Student: The target is a WH1 domain-containing protein from Lophotrochozoa: RLWAELFEVQEEDGEICWSKLSDDVVPINITCVQNNPLAIFQITAYNRHVEKIFDVKLTQPGTRITQASECFVHWKDSKLDHEWGLNFTTPTDARRFRECC

The starting minibinder is: MSVEEKKKRAARELREILSEKEKERLARYIRKLRKRGLPIAINILHYFAIKPPDKKIGEKFKKVIRKYGFSPEELSEFLEEFAEEILKEVS

A model of the two together, with the target as the first chain:
Amino acid sequence: RLWAELFEVQEEDGEICWSKLSDDVVPINITCVQNNPLAIFQITAYNRHVEKIFDVKLTQPGTRITQASECFVHWKDSKLDHEWGLNFTTPTDARRFRECC
Amino acid sequence: MSVEEKKKRAARELREILSEKEKERLARYIRKLRKRGLPIAINILHYFAIKPPDKKIGEKFKKVIRKYGFSPEELSEFLEEFAEEILKEVS
Repeated sequence: RLWAELFEVQEEDGEICWSKLSDDVVPINITCVQNNPLAIFQITAYNRHVEKIFDVKLTQPGTRITQASECFVHWKDSKLDHEWGLNFTTPTDARRFRECC
Repeated sequence: MSVEEKKKRAARELREILSEKEKERLARYIRKLRKRGLPIAINILHYFAIKPPDKKIGEKFKKVIRKYGFSPEELSEFLEEFAEEILKEVS
């Protein structure tokens, strides 16, 4: 099971800042909801009050997932001019996320 | 070497190789993060080491981070503490 902190990008005057969507690390759920003609992965997360705090779809091929550090990956949402980031607890989990998607 | 000594040496080295202009840019960015309540460590890492505003500052951050070899938690602690030191120096 993958555990990460959740982030969304904010940009002002060409400067990028990451805003945190979760208070803590949370379990990341990845479900392949379609695999033909394109793969669509649904990524969800809940806080400890069982409230959904993250629900995004990632389509492949076509989404570039950047591993910006050993534990941090990010990608642009194709539908919402927006960018999501996950900061994993281990480098292994960051690699597993990229490989899964 | 203890984690505390490693962080101390890394911070000293990074402050010694950063120019006055680079330190001022850091301080302005850190103040913005604080004013907006944004996370310090991940934003410093991304903005100055991963996708820096100029190549030289990025290479300086990467050089020091690689030299001392931090775990993810240690790196976060280092960047938080370094941010405090920069604010004190520039203010």

Tutor: All structures and binding outcomes here come from computation, not measurement.

Student: The first round makes Arg36→Lys and Asn43→Asp in the binder. Arg36 hydrogen-bonds to target Gln10 and forms a salt bridge with Glu12, while Asn43 touches target Cys17 and Trp18 and hydrogen-bonds to Trp18's backbone. What happens?

Tutor: The pair is expected to reduce affinity, so the starting design remains the current lead. No reliable binding arrangement emerges. Aspartate lacks asparagine's side-chain hydrogen-bond donor, which may matter, but either replacement could be responsible.

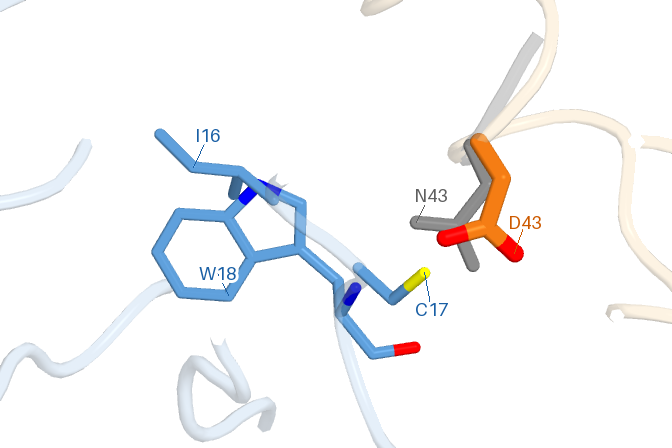
Asn43→Asp, overlaid on the earlier pose near Ile16, Cys17 and Trp18, with the old side chain gray, the new one orange and target residues blue. The close-ups each come from a single predicted structure, whose polar contacts are dashed; the text counts only contacts that most of the models share.

Student: What about His46→Val, in the binder's third helix? The histidine rests against target Trp18.

Tutor: Predicted binding is about the same, and valine is not kept. It touches target Trp18 and Phe72, and binder Ile50 gains target His74. A small hydrophobic residue seems tolerable beside these rings, without offering an advantage.

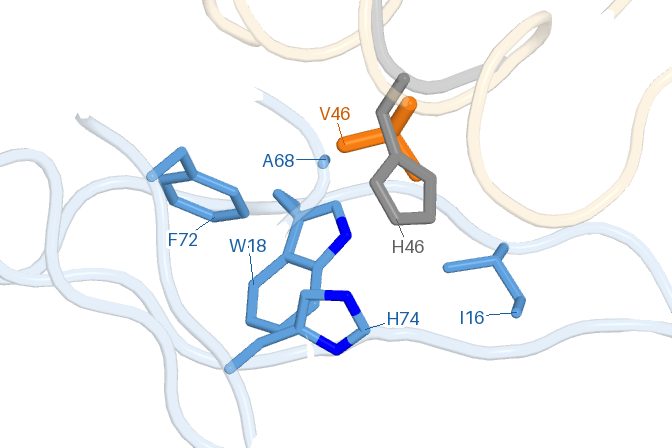
His46→Val near target Trp18, Phe72 and His74.

Student: Next, Arg36→Lys is paired with Tyr47→Glu. Arg36 engages target Gln10 and Glu12, and Tyr47 lies against target Glu15.

Tutor: This variant is predicted to bind worse and is dropped. Its placement is uncertain. Glutamate might be repelled by target Glu15, though the lysine could also account for the loss.

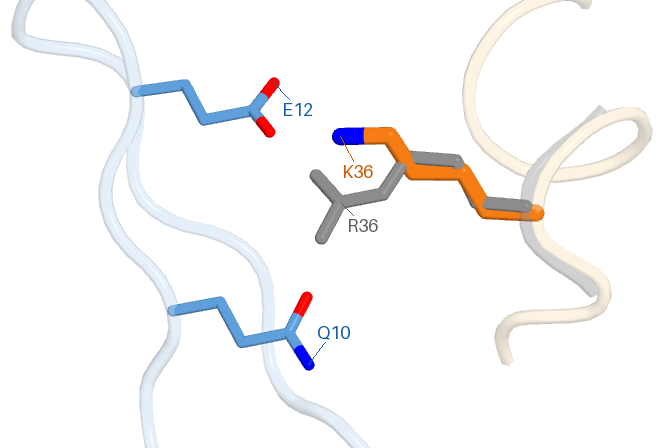
Arg36→Lys, overlaid on the earlier pose near target Gln10 and Glu12.

Student: And Leu38→Glu? This binder loop residue touches target Cys17 and Ser19.

Tutor: Affinity is expected to stay roughly level, so the current lead stands. Glutamate keeps both contacts and hydrogen-bonds to Ser19, while binder Leu45 and Ile50 gain contacts elsewhere. The site apparently accepts a polar group, though the extra hydrogen bond brings no net benefit.

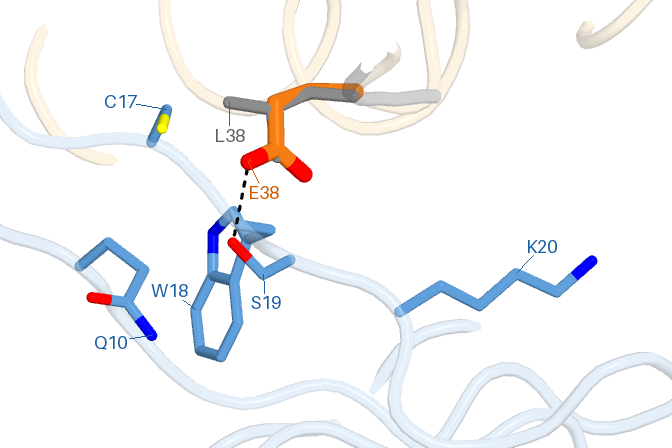
Leu38→Glu near target Cys17 and Ser19.

Student: Now Leu38→Tyr comes with Pro39→Asp. Leu38 sits against target Cys17 and Ser19, and Pro39 only grazes target Phe7, Trp18 and Lys20.

Tutor: Together they are expected to enhance affinity, and both enter the current lead. Tyr38 spreads across target Glu12, Cys17, Trp18 and Ser19, hydrogen-bonding to Gln10 and Glu12. Asp39 meets target Phe7 and forms a salt bridge with Lys20. Binder Arg36 also gains a salt bridge to target Asp13. Broader coverage and complementary charge plausibly help, but the credit cannot be divided.

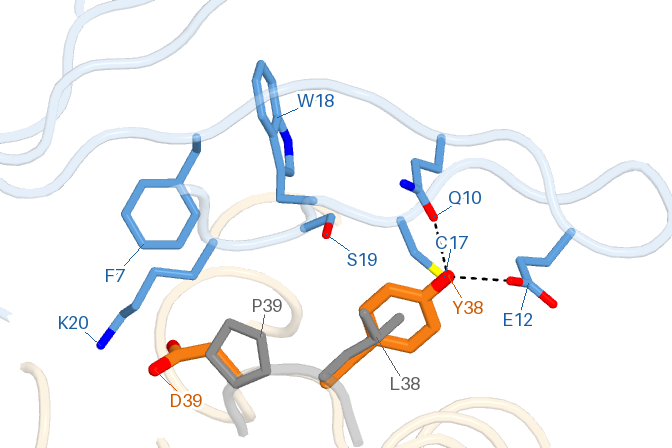
Leu38→Tyr and Pro39→Asp near target Phe7, Gln10, Glu12, Cys17 and Lys20.

Student: How do Tyr29→Trp and Leu45→Ile fare? Tyr29, in the second helix, hydrogen-bonds to the backbone of target Ile16 and touches Cys17. Leu45 contacts target Ala68, Ser69 and Phe72.

Tutor: They are predicted to bind much worse, with no dependable pose, and are discarded. Tryptophan removes the hydroxyl that probably makes the backbone bond, and isoleucine branches closer to the helix. Either could disturb the fit.

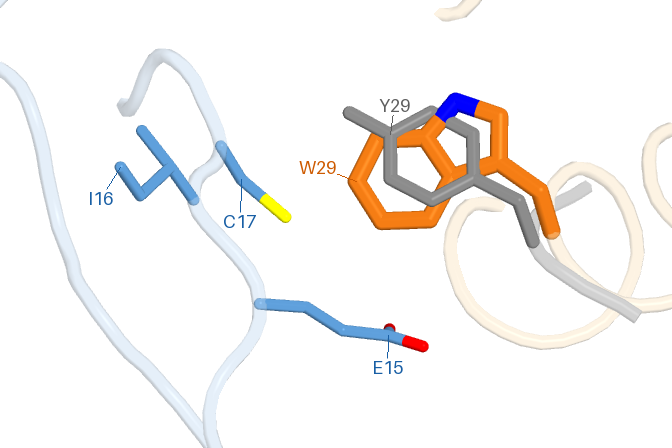
Tyr29→Trp near target Glu15, Ile16 and Cys17.

Student: Take Tyr29→His with Arg36→Glu. Tyr29 bonds to target Ile16's backbone, and Arg36 pairs with target Glu12 and Asp13.

Tutor: This combination is expected to reduce affinity sharply and is left behind. The model finds no convincing complex. Histidine may be too short to reach the backbone, while glutamate would put negative charge beside an acidic patch.

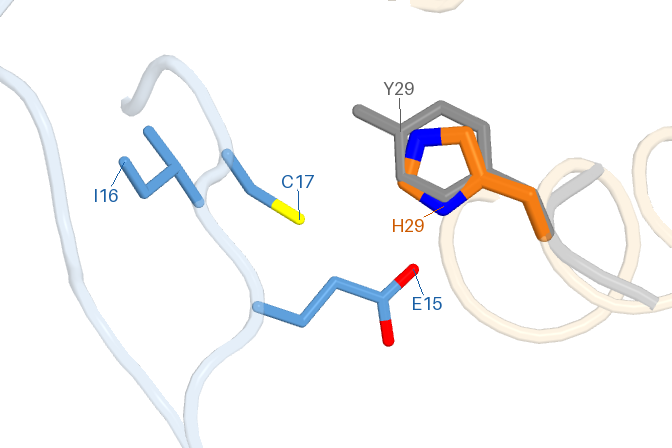
Tyr29→His near target Glu15, Ile16 and Cys17.

Student: What does Ile50→His do? This third-helix isoleucine nestles against target Trp18, Ala68, Phe72 and His74.

Tutor: The variant is predicted to bind far worse, so isoleucine stays. No trustworthy arrangement appears, but a flat, polar ring may suit this largely hydrophobic patch poorly.

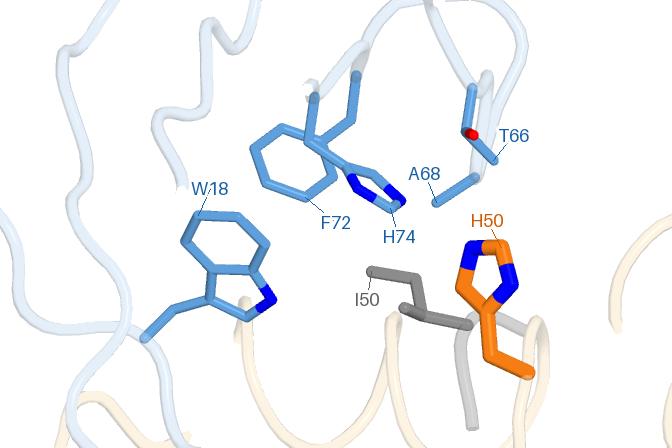
Ile50→His near target Trp18, Ala68, Phe72 and His74.

Student: And Ile50→Leu, against those same target residues?

Tutor: Leucine is also expected to reduce affinity greatly and is not adopted. Again the pose is unresolved. Since leucine matches isoleucine in size and hydrophobicity, the two results suggest that the position needs a particular shape, perhaps isoleucine's branch near the backbone.

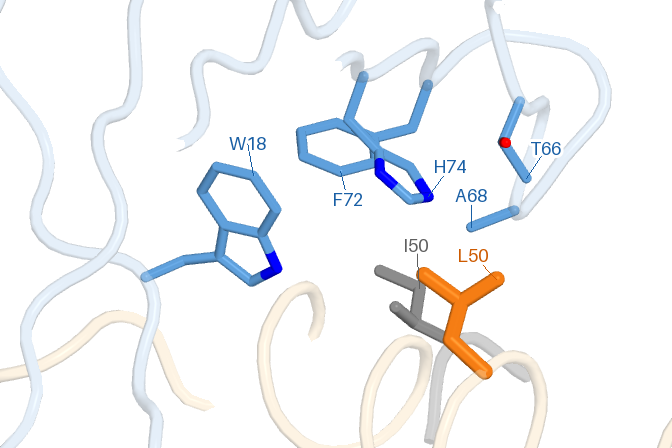
Ile50→Leu near target Trp18, Ala68, Phe72 and His74.

Student: Another round combines Lys32→Gln and Arg36→Gln in the second helix. Lys32 forms a salt bridge with target Glu15 and hydrogen-bonds to Glu12's backbone. Arg36 pairs with target Glu12 and Asp13.

Tutor: Much worse binding is predicted, without a settled pose, and the current lead holds. Glutamine can hydrogen-bond but is neutral, so losing positive charge opposite these acids is a likely cause.

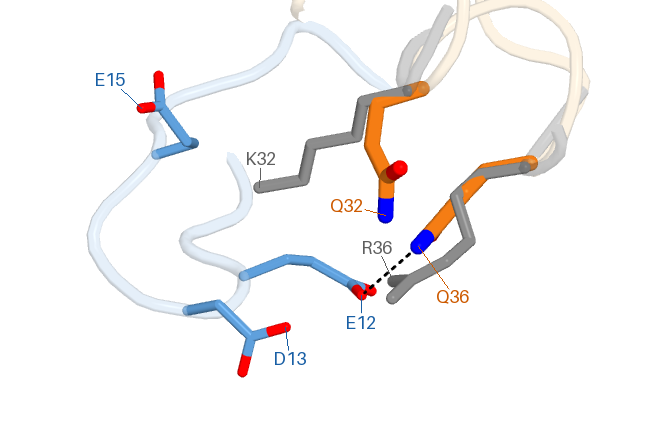
Lys32→Gln and Arg36→Gln near target Glu12, Asp13 and Glu15.

Student: Consider Asn43→Leu with Ala49→Ile, both in the third helix. Asn43 bonds to target Trp18's backbone, and Ala49 just brushes target Ala68.

Tutor: These are expected to reduce affinity substantially, and neither is retained. The binder cannot be placed with confidence. Leucine's side chain cannot make that hydrogen bond, and isoleucine might crowd Ala68, but their effects are not separable.

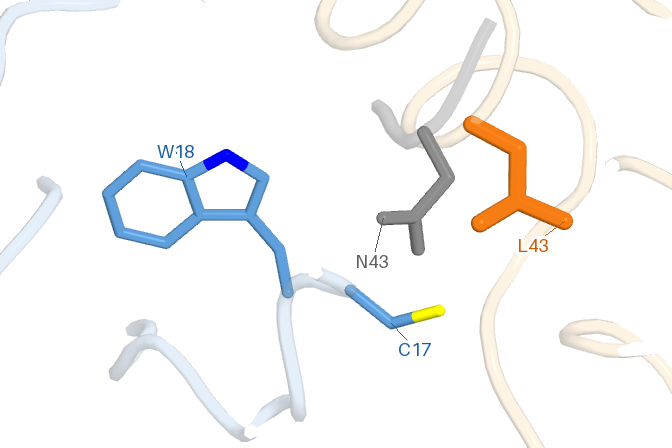
Asn43→Leu, overlaid on the earlier pose near target Cys17 and Trp18.

Student: What of Tyr38→Asp and Ile42→Tyr? Tyr38 spans target Gln10, Glu12 and Cys17 through Ser19. Ile42, in the third helix, sits among target Phe7, Trp18, Phe72 and Asn87.

Tutor: This design is predicted to bind much worse and is set aside. With no credible pose, I can only infer that aspartate gives up the ring's coverage, or that tyrosine is too bulky for the space among the target's aromatic residues.

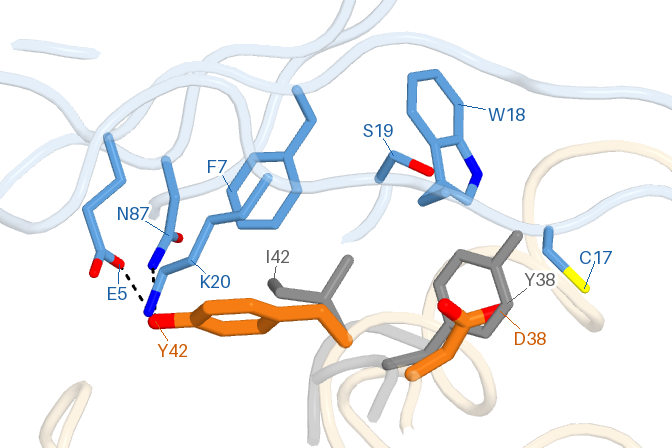
Tyr38→Asp and Ile42→Tyr near target Phe7, Cys17, Trp18 and Asn87.

Student: What happens with Arg36→Lys alone? The arginine has salt bridges to target Glu12 and Asp13.

Tutor: Lysine is expected to reduce affinity, so arginine stays. Lys36 still pairs with Glu12 but not Asp13. Binder Tyr38 also loses target Trp18, and Leu45 loses target Ala68 and Phe72. Charge alone seems insufficient, and arginine's longer, broader side chain may help seat the binder. This replacement could have contributed to the earlier losses that included it.

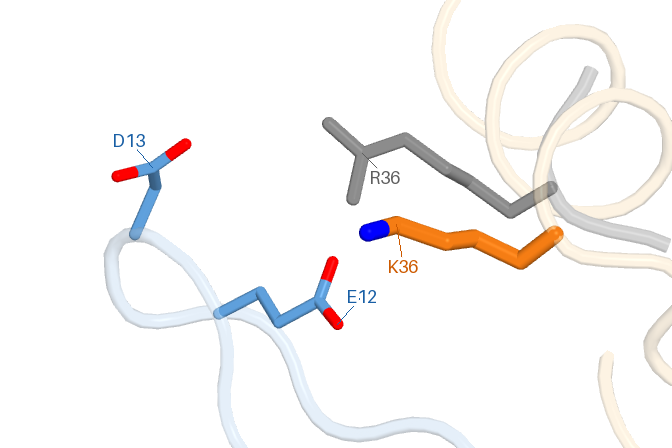
Arg36→Lys near target Glu12 and Asp13.

Student: And Asn43→Ser? The asparagine touches target Cys17 and Trp18, with a hydrogen bond to Trp18's backbone.

Tutor: Serine is predicted to bind far better and joins the current lead. It keeps that hydrogen bond while shedding the packing contacts. Binder Asp39 gains a backbone-to-backbone hydrogen bond with target Trp18, and Ala49 settles against target Ala68. Some contacts disappear, including binder Arg36's bridge to target Asp13, so that bridge looks dispensable. A smaller hydrogen-bonding residue may let the binder fit more snugly along the target strand.

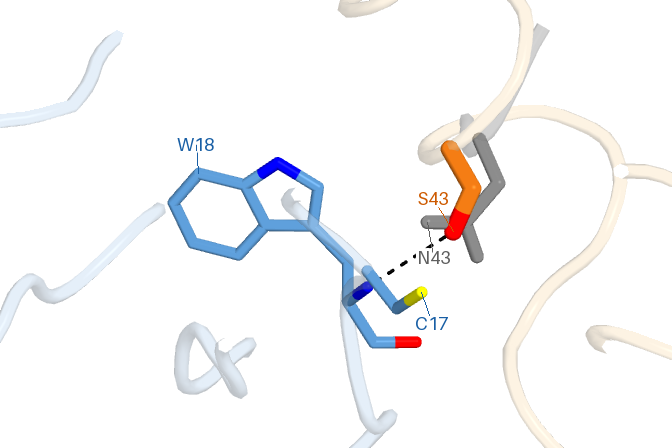
Asn43→Ser near target Cys17 and Trp18.

Student: Next come Ile42→Gly and Ala49→Tyr. Ile42 contacts target Phe7, Trp18, Phe72 and Asn87, and Ala49 meets target Ala68.

Tutor: They are expected to reduce affinity markedly and are not carried forward. No clear docking arrangement results. Glycine could leave a cavity and loosen the helix, while tyrosine may not fit where alanine does.

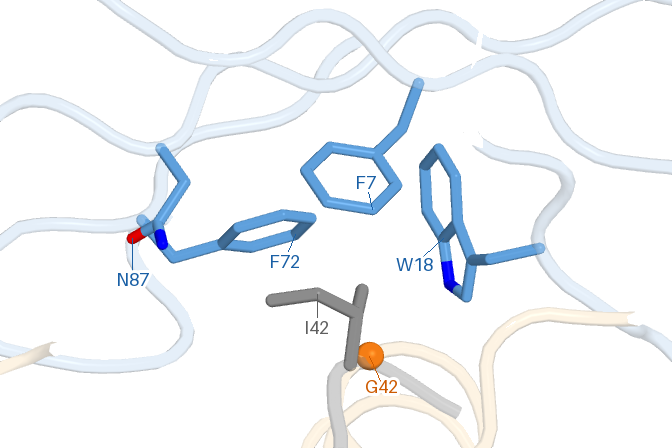
Ile42→Gly near target Phe7, Trp18, Phe72 and Asn87.

Student: What about Pro72→Ser, in the binder's fifth helix? The proline lies against Cys71 in a target loop.

Tutor: It is predicted to bind far worse, so proline remains. The pose is uncertain, and such a small contact does not readily explain so large a loss. Proline's rigidity may help shape this part of the binder.

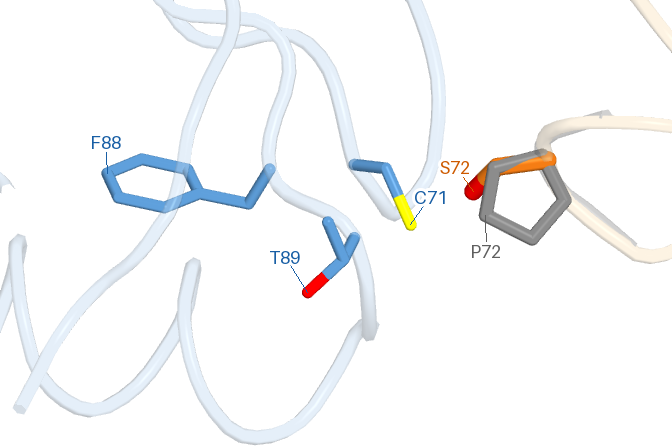
Pro72→Ser, overlaid on the earlier pose near target Cys71, Phe88 and Thr89.

Student: Suppose Tyr38→Arg accompanies Ile42→Ala. Tyr38 covers target Gln10, Glu12, Cys17 and Trp18, hydrogen-bonding to Glu12, while Ile42 sits against target Phe7, Trp18, Phe72 and Asn87.

Tutor: The pair is expected to reduce affinity steeply, leaving the current lead unchanged. There is no reliable complex to inspect. Alanine probably underfills the aromatic patch, and flexible arginine may substitute poorly for the ring, though neither is isolated.

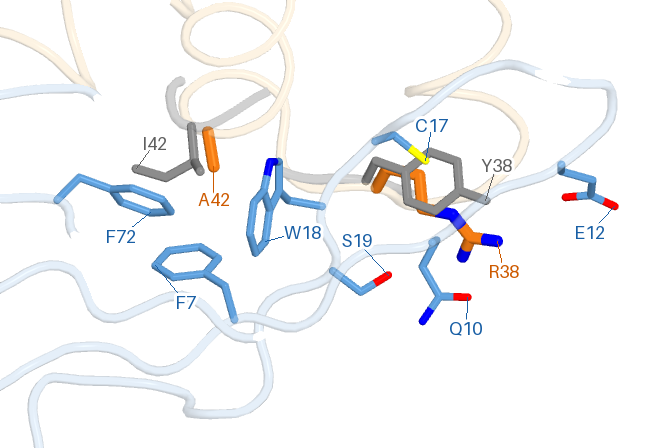
Tyr38→Arg and Ile42→Ala near target Phe7, Glu12, Trp18 and Phe72.

Student: How about His46→Tyr with Arg66→Glu? His46 touches target Ile16 and Trp18. Arg66, in the fourth helix, has no consistent contact with the target.

Tutor: This variant is predicted to bind better and becomes the current lead. Tyr46 keeps both contacts and reaches target His74, while Glu66 makes no lasting contact. The larger ring is a plausible cause, especially as small valine made little difference earlier, but the charge reversal could contribute indirectly.

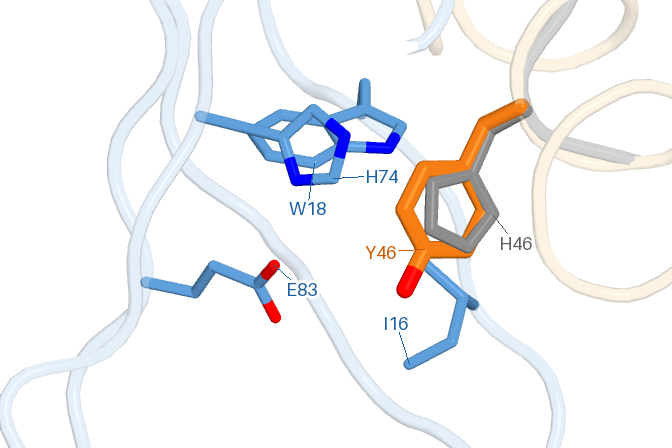
His46→Tyr near target Ile16, Trp18 and His74.

Student: Which design comes out best overall?

Tutor: This one, carrying Leu38→Tyr, Pro39→Asp, Asn43→Ser, His46→Tyr and Arg66→Glu. It has a confidently modelled interface and is predicted to bind far better than the start: MSVEEKKKRAARELREILSEKEKERLARYIRKLRKRGYDIAISILYYFAIKPPDKKIGEKFKKVIEKYGFSPEELSEFLEEFAEEILKEVS

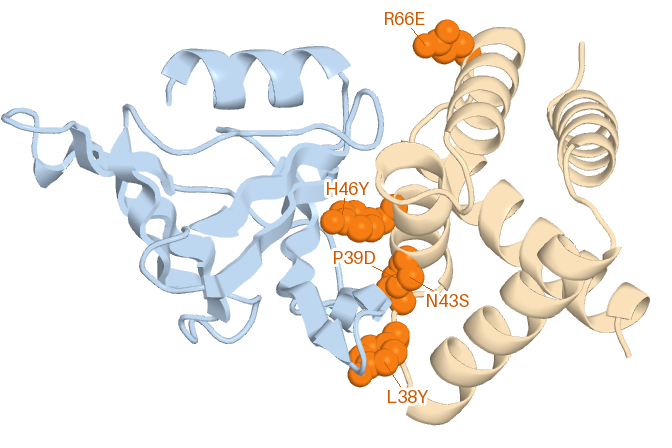
The final complex, with the target pale blue, the binder pale orange and side chains that differ from the start as orange spheres.

Student: So what does this target want from a binder?

Tutor: The predictions favor close packing around target Trp18 and its neighbors Phe7, Ala68, Phe72 and His74. Binder Ile42, Leu45, Tyr46, Ala49 and Ile50 supply it, with Pro72 against target Cys71 and Thr89. Along the target strand from Ile16 to Trp18, they favor hydrogen bonds to the backbone, made by binder Tyr29, the main chain of Asp39 and a small, polar Ser43. Binder Leu33 and Tyr38 cover target Cys17. Opposite target Glu12 and Glu15, they favor positive charge from binder Lys32 and Arg36.

The clearest things to avoid are leucine or histidine at binder position 50, serine at 72 and lysine at 36. Paired replacements also argue, less directly, against removing the positive charges, losing Tyr29's hydroxyl, resizing Ile42 or enlarging Ala49.